Student: The target is a restriction endonuclease type IV Mrr domain-containing protein from Cyanobacteriota.

Target sequence: MVPRFLQKAAKNIVKEAIKEIQKTLLDTFKDIILGQGTLDRKELGQLVGQIDKMTGEEFEEFLSICFKRLGYVVKTTPKSNDFGADLILINQGNKTVVQAKRYKKTVGSAAVQEVVGAIKYYGANNAIVITNSKFTSSAYALARPNGVELWDREKLIDLILRAKTMNQQ

Starting nanobody, numbered sequentially along the chain: QVQLQESGGGLVQAGGSLRLSCAGSGRTDSILSMAWFRQAPGKEREFVSSINWITGKTVYRDSVKGRFTIARDNAANAVYLQMNSLKPEDTAVYYCAAYDYRDKKLYWGQGTQVTVSS

Modelled complex:
Amino acid sequence: MVPRFLQKAAKNIVKEAIKEIQKTLLDTFKDIILGQGTLDRKELGQLVGQIDKMTGEEFEEFLSICFKRLGYVVKTTPKSNDFGADLILINQGNKTVVQAKRYKKTVGSAAVQEVVGAIKYYGANNAIVITNSKFTSSAYALARPNGVELWDREKLIDLILRAKTMNQQ
Amino acid sequence: QVQLQESGGGLVQAGGSLRLSCAGSGRTDSILSMAWFRQAPGKEREFVSSINWITGKTVYRDSVKGRFTIARDNAANAVYLQMNSLKPEDTAVYYCAAYDYRDKKLYWGQGTQVTVSS
């Protein structure tokens, strides 16, 4: 007969294996960003390639984690009345509205129009559109006169690297 | 839904080797981990090995460590189990499993029989 504590230990090992099997894409990314060690370029390339598989909601939560690591106070907007912003960042009295676009294709000027509306609604000082992809020339043309920053895939990589580095301080 | 098809089972003498394959088809975009389980007659289905598709992290049941190797082929949407130094106690139906993180549901293959004779 196996003692009760050995049966419990065996179940805990199985539970740990099941937890690893049941990790979501977001949980995996959280482990990568919040864990120990440095993120090398190969790992980053694989990570960024897998962001394309996130849902929009997962991408927003991932960005929230990154900005929190950089010292921002991060607020999420309601799912059904976001008024053109997915995140609100607060740092030293500055309020930034963020529109997050996880697309397989390029992001056009419509995303810029949405976040411009959010500036007024949320009383923001700054606005950013962030994507795992690229922006069209029309998006850049509209963003510049409206003071909207456009963070493409390369700037997203920079954000991830900065967030990971801050965790090790 | 994801559909899983195992292959590579069979009869082998103790000390021998087999390579199991599991091919995934259908909706695979939210499958981030795949695993092997096994079930011997009259016993509960038990975990054998798993692999995380993003990190490549593997987990093994203690009794198969050093003898079994799980590997992935992302291009083929497939996972393999190389089983070396097989023992009669490894005799079981081996099931491939995939976890869909959006459905929060494990999907199972039909199983492939592995029989290790003394």
């Amino acid at each position: 007969m196996v003692p009760r504590f050995l049966q419990k230990a065996a179940k805990n090992i199985v539970k740990e294996a099941i937890k690893e099997i049941q990790k979501t894409l977001l949980d995996t990314f959280k482990d990568i960003i919040l864990g120990q060690g440095t993120l090398d370029r190969k790992e980053l390339g694989q990570l960024v390639g897998q962001i394309d598989k996130m849902t929009g909601e997962e991408f927003e939560e991932f960005l929230s984690i990154c900005f929190k690591r950089l010292g921002y106070v991060v607020k999420t907007t309601p799912k059904s009345n976001d008024f053109g912003a997915d995140l609100i960042l607060i740092n030293q009295g500055n309020k930034t509205v963020v529109q997050a676009k996880r697309y397989k294709k390029t992001v056009g000027s419509a995303a810029v129009q949405e976040v411009v509306g959010a500036i007024k609604y949320y009383g923001a000082n700054n606005a950013i559109v962030i994507t795992n992809s690229k922006f069209t020339s029309s998006a850049y043309a509209l963003a510049r006169p409206n003071g909207v920053e456009l963070w493409d895939r390369e700037k997203l990589i920079d954000l991830i690297l900065r967030a990971k580095t801050m965790n090790q301080q | 839904q994801v559909q899983l098809q195992e292959s590579g089972g069979g009869l082998v003498q103790a000390g021998g080797s087999l390579r199991l394959s599991c091919a995934g088809s259908g909706r695979t975009d939210s499958i981030l981990s795949m695993a092997w389980f096994r079930q011997a007659p009259g016993k509960e289905r038990e975990f054998v090995s798993s692999i995380n598709w993003i990190t490549g992290k593997t987990v093994y049941r203690d009794s198969v460590k050093g003898r079994f190797t799980i590997a992935r082929d992302n291009a083929a949407n497939a996972v393999y189990l190389q089983m070396n130094s097989l023992k009669p106690e490894d005799t079981a139906v081996y099931y491939c499993a995939a976890y869909d993180y959006r459905d929060k549901k494990l999907y199972w293959g039909q199983g492939t029989q592995v029989t290790v004779s003394s």

Tutor: Every structure and binding effect discussed here is a computed prediction, and none has been measured.

Student: Give me a call on a design with three binder mutations, S to T at position 33, S to L at position 50 and N to D at position 52: keep or cut?

Tutor: Cut; predicted binding worsens. In the starting design, our reference, S33 in CDR1 and S50 in CDR2 both sit against target I21, and S33 hydrogen-bonds to its backbone. N52 grazes target E20 and T28. The mutant has no reliable pose. Crowding at I21 or repulsion from E20 could be responsible, but the mutations cannot be separated.

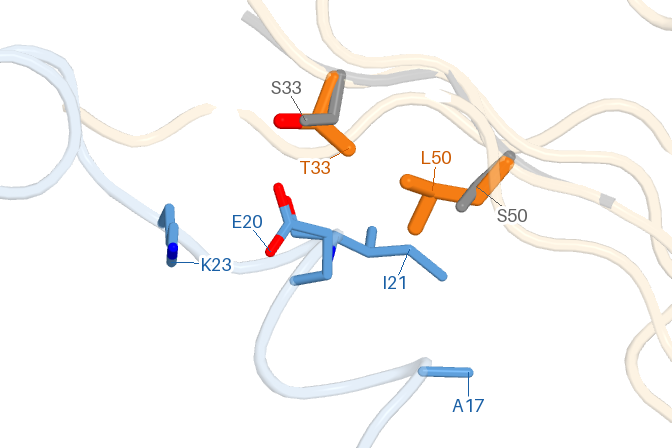
S to T at position 33 and S to L at position 50, overlaid on the reference pose near target A17, E20, I21 and K23, with old side chains gray, new ones orange and target residues blue. Throughout, dashed lines are the polar contacts of just the one model drawn; the description keeps to bonds found in a majority of the models.

Student: Which way does Y to A at position 99 shift affinity?

Tutor: Downward; predicted affinity drops. This CDR3 tyrosine rests against target I21 and Q22. Alanine removes the ring, and the model cannot place the binder with confidence, suggesting that the bulk matters.

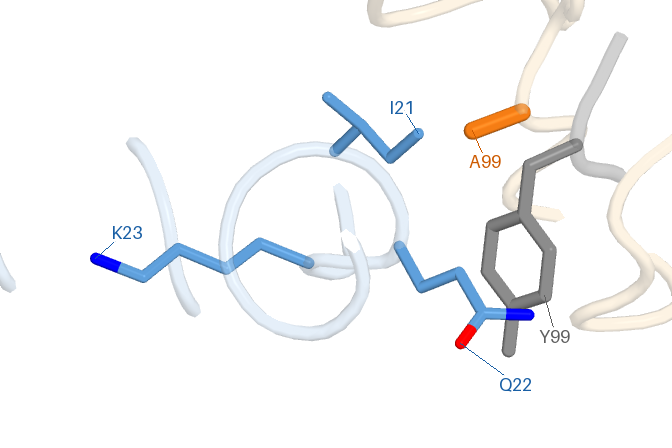
Y to A at position 99, with target I21, Q22 and K23.

Student: With Y to N at position 99, is the complex more or less stable?

Tutor: Less stable, as modelled, again without a dependable pose. Asparagine can form hydrogen bonds, but it probably cannot replace the broad surface that tyrosine offers target I21 and Q22.

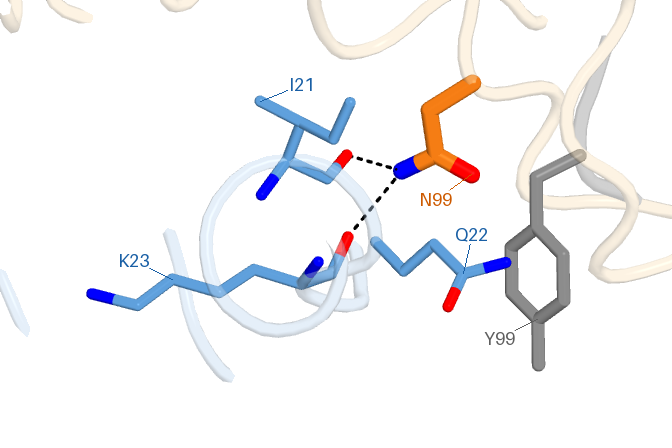
Y to N at position 99, with target I21, Q22 and K23.

Student: What is your call on I to L at position 54?

Tutor: Keep; predicted binding improves, and this becomes the reference. The CDR2 isoleucine touches target L25, T28 and Q50. Leucine retains T28 and Q50 but trades L25 for F29 and L47. It branches farther from the backbone, which may suit this hydrophobic patch. The pose also shifts: binder S33 gains a hydrogen bond to the backbone of target E20, binder E44 and Y99 meet target K11 and F5 respectively, and binder A35 leaves I21.

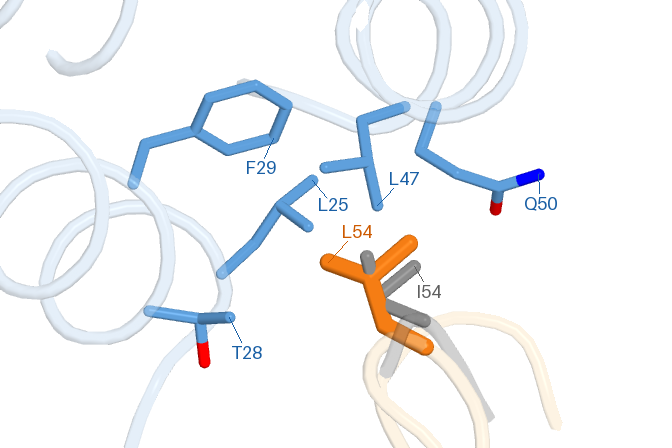
I to L at position 54, with target L25, T28, F29, L47 and Q50.

Student: Predict the direction of affinity for L to W at position 106.

Tutor: Upward; affinity likely rises, giving a new reference. In CDR3, leucine contacts target F5, whereas tryptophan spans P3, L6, I18 and I21, plausibly burying more nonpolar surface. The pose moves again, bringing framework F37 onto target L6 and framework R45 onto F5. The gain comes despite binder K57 nearing the similarly charged target K23, and despite losing the S33 bond to E20 and the framework contacts with target K11 and I13.

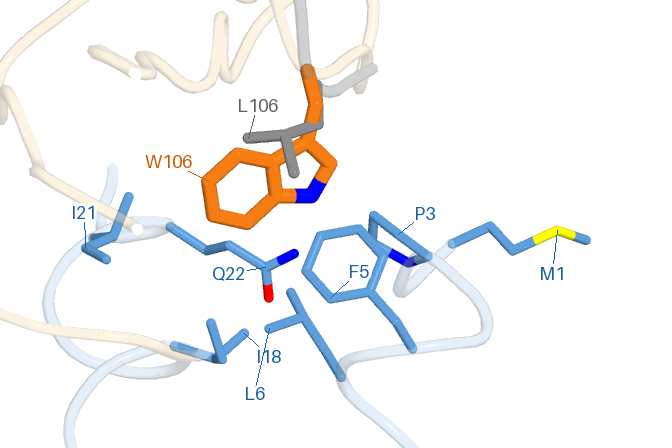
L to W at position 106, with target M1, P3, F5, L6, I18, I21 and Q22.

Student: How stable is the complex with L to V at position 32?

Tutor: About equally stable in the prediction, so the reference stands. Either side chain at this CDR1 position lies against target T24 and L25, so the shorter one apparently suffices.

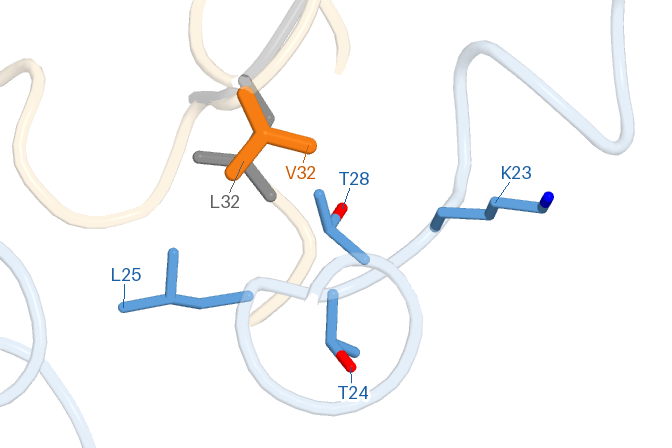
L to V at position 32, with target K23, T24, L25 and T28.

Student: Keep or cut S to G at position 33, Y to F at position 101 and R to G at position 102, together?

Tutor: Cut; predicted binding worsens sharply. In the reference, S33 touches target I21 and, in CDR3, Y101 touches target T24. R102 hydrogen-bonds to the backbone of target K53 and forms a salt bridge with E58. No convincing pose emerges for the mutant. Glycine cannot make that bridge and may loosen both loops, but no single mutation can be blamed.

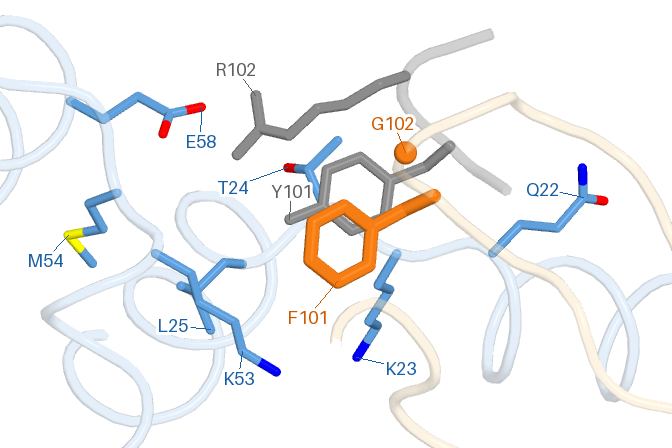
Y to F at position 101 and R to G at position 102, with target Q22 through L25, K53, M54 and E58.

Student: Where does S to I at position 33 take affinity?

Tutor: Steeply downward in the prediction, with no trustworthy pose. A hydrophobic partner for target I21 sounds attractive, but serine already touches it, and there may be no room for a larger, branched side chain.

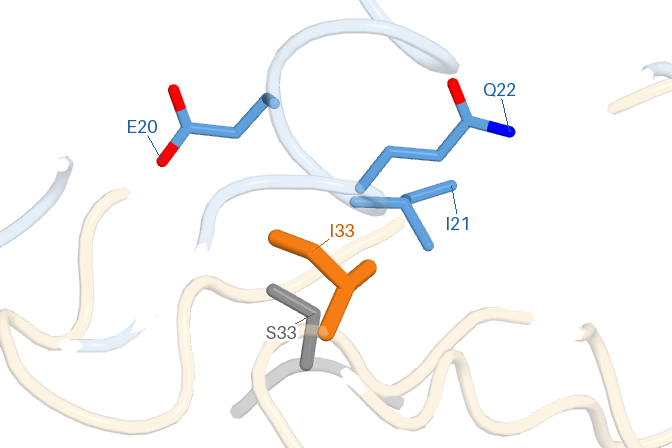
S to I at position 33, overlaid on the reference pose near target E20, I21 and Q22.

Student: Does Y to L at position 99 make the complex more or less stable?

Tutor: Much less stable, by prediction. Tyrosine now leans on target Q22, and with leucine the binder's placement is uncertain. Together with alanine and asparagine, this suggests that neither hydrophobicity nor polarity alone replaces tyrosine.

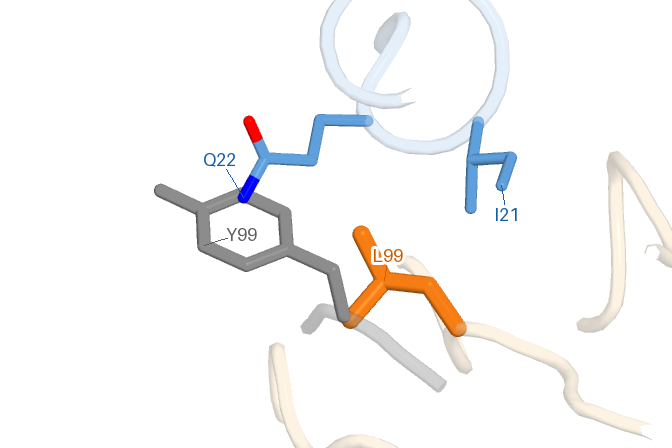
Y to L at position 99, with target I21 and Q22.

Student: Give me a call on L to I at position 54, K to R at position 104 and W to L at position 106.

Tutor: Cut; modelled binding is far worse. I54 touches target L25 in place of L47. L106 only brushes target I21, giving up tryptophan's broad patch, while position 104 in CDR3 swaps a glancing contact with target M1 for one with T24. The framework contacts with target F5 and L6 and the R102 salt bridge disappear, and a few gains, including S33's bond to the I21 backbone, don't compensate. Undoing two earlier improvements is the likely cause, though R104 is not tested alone.

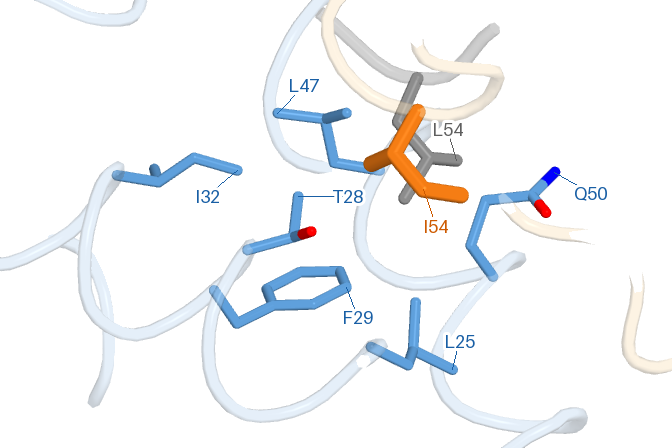
L to I at position 54, with target L25, T28, F29, I32, L47 and Q50.

Student: Which direction for T to I at position 55?

Tutor: Neither; affinity is likely unchanged, and the reference stays. This CDR2 threonine touches target I32, and isoleucine adds T28. Binder W106 gains target Q22 but loses P3, and the framework leaves F5 and L6, so the changes may cancel.

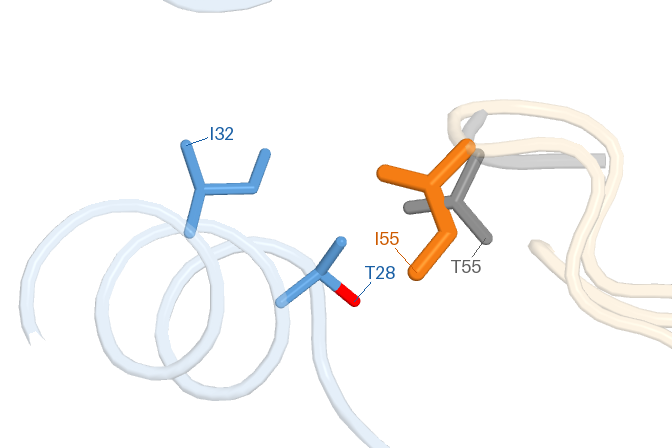
T to I at position 55, with target T28 and I32.

Student: What happens to stability with L to V at position 32, W to L at position 53 and D to E at position 103?

Tutor: The complex is predicted to be more stable, and all three enter the reference. V32 keeps leucine's contacts with target T24 and L25. Positions 53 in CDR2 and 103 in CDR3 make no lasting contact before or after, so contacts don't explain the gain. Valine alone is neutral, which points to the other mutations or to the combination.

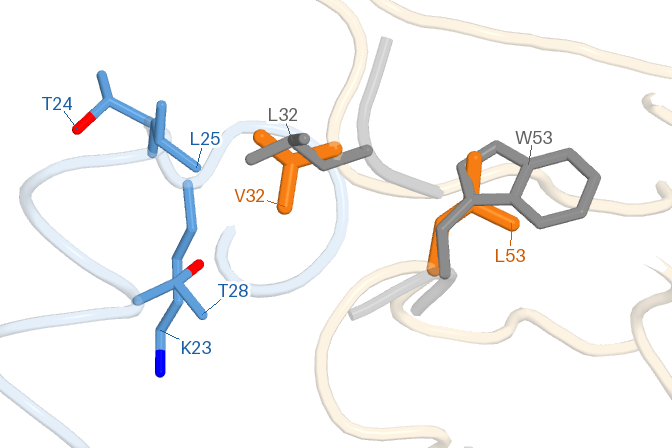
L to V at position 32 and W to L at position 53, with target K23, T24, L25 and T28.

Student: Keep or cut V to L at position 32, L to I at position 54 and W to L at position 106?

Tutor: Cut; computed binding worsens. Position 32 holds the same contacts, but position 54 loses target L25. Tryptophan, here against target I18, I21 and Q22, gives way to a leucine with no consistent contact. Binder A35 and F47 also leave I21, although Y99 gains it and V59 reaches target E16. This fits the earlier benefits of L54 and W106 without apportioning the loss.

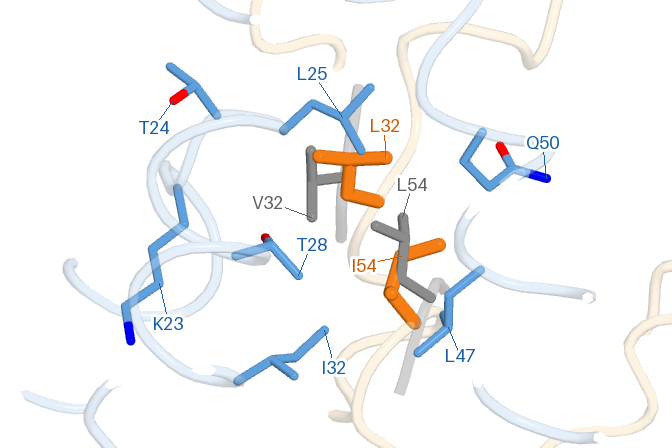
L to I at position 54 and V to L at position 32, with target K23, T24, L25, T28, I32, L47 and Q50.

Student: Predict the affinity shift for K to R at position 105.

Tutor: Likely none, so lysine stays. Both residues are positively charged, and neither engages the target steadily from this CDR3 position.

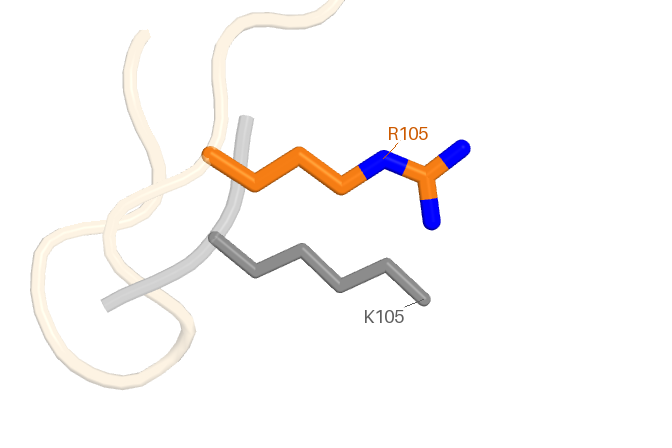
K to R at position 105, with no target residue close enough to draw.

Student: Is the complex more or less stable with S to D at position 30?

Tutor: More stable, as modelled, making this the reference. Neither residue at this CDR1 position has a persistent target contact, and elsewhere binder L54 loses target L25. The contacts offer no explanation; loop shape or longer-range electrostatics is only a guess.

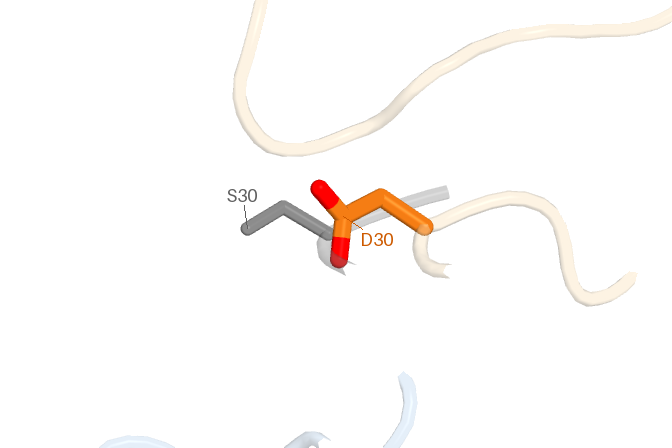
S to D at position 30, with no target residue close enough to draw.

Student: Your call on D to E at position 29?

Tutor: Indifferent; predicted binding is flat, so aspartate stays. In CDR1 it just skims target K53, while the longer glutamate rests against it. Despite their opposite charges, no salt bridge appears, and the closer contact seems to add little.

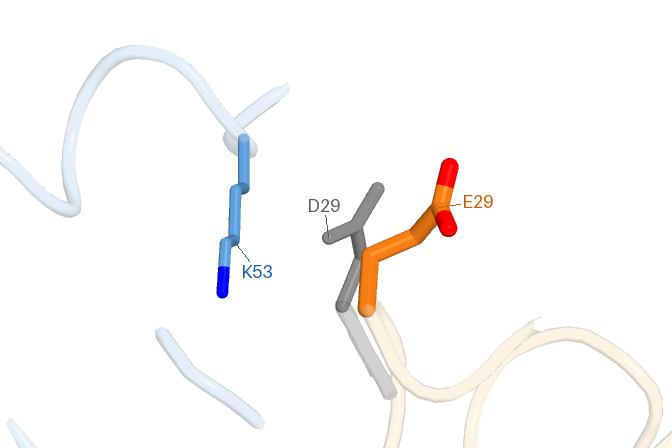
D to E at position 29, with target K53.

Student: Which way does affinity move with L to I at position 54, Y to K at position 99 and W to L at position 106?

Tutor: Far downward, by prediction, and no credible pose remains. The mutations replace the residues contacting target T28, L47 and Q50 (L54), Q22 (Y99), and P3, L6, I18 and I21 (W106). Other designs suggest all three matter, but their shares here are unknown.

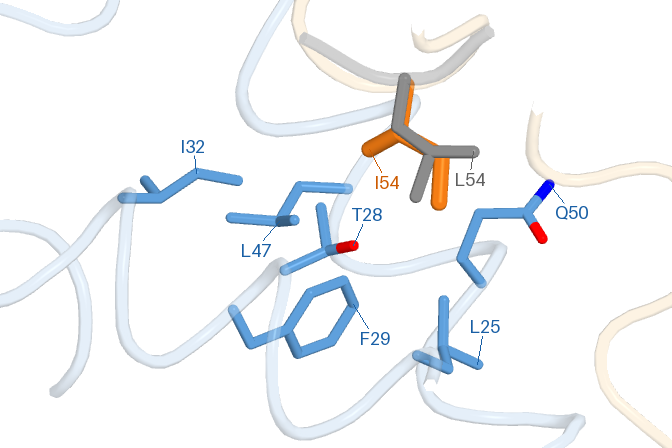
L to I at position 54, with target L25, T28, F29, I32, L47 and Q50.

Student: Which design is best overall?

Tutor: The reference carrying D30, V32, L53, L54, E103 and W106. Its predicted binding is far better than the starting design's, and its interface is modelled with confidence.

Final sequence: QVQLQESGGGLVQAGGSLRLSCAGSGRTDDIVSMAWFRQAPGKEREFVSSINLLTGKTVYRDSVKGRFTIARDNAANAVYLQMNSLKPEDTAVYYCAAYDYREKKWYWGQGTQVTVSS

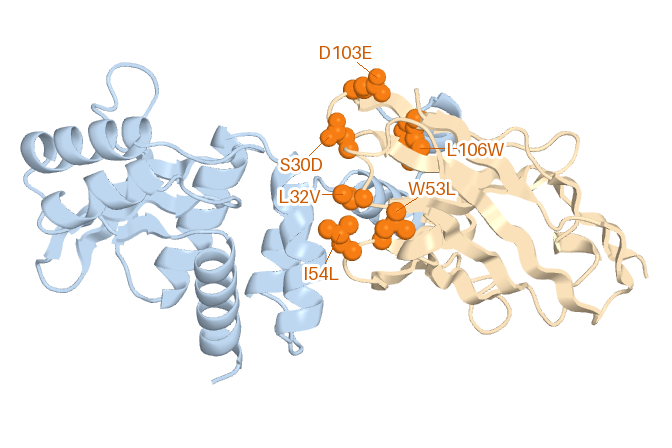
The whole final complex, with the target pale blue, the binder pale orange and side chains that differ from the start as orange spheres.

Student: What does this target want from a binder?

Tutor: The predictions favor a largely hydrophobic fit around target I21 and its neighbours. On the binder, that means tryptophan at 106 to cover target P3, L6, I18 and I21, leucine at 54 against T28, L47 and Q50, and tyrosine at 99 against Q22. Small S33, A35 and S50 surround target I21, while framework F37, F47, R45 and W108 extend the interface over L6, A17 and F5. Binder K57 and R102 form salt bridges with target E20 and E58, though neither is tested alone.

The predictions also favor D30 and the combination of V32, L53 and E103, for reasons the contacts leave open, and tolerate the conservative swaps at 29, 32 and 105 and isoleucine at 55. They argue against bulk at 33, smaller nonaromatic residues at 99, and going back to isoleucine at 54 or leucine at 106.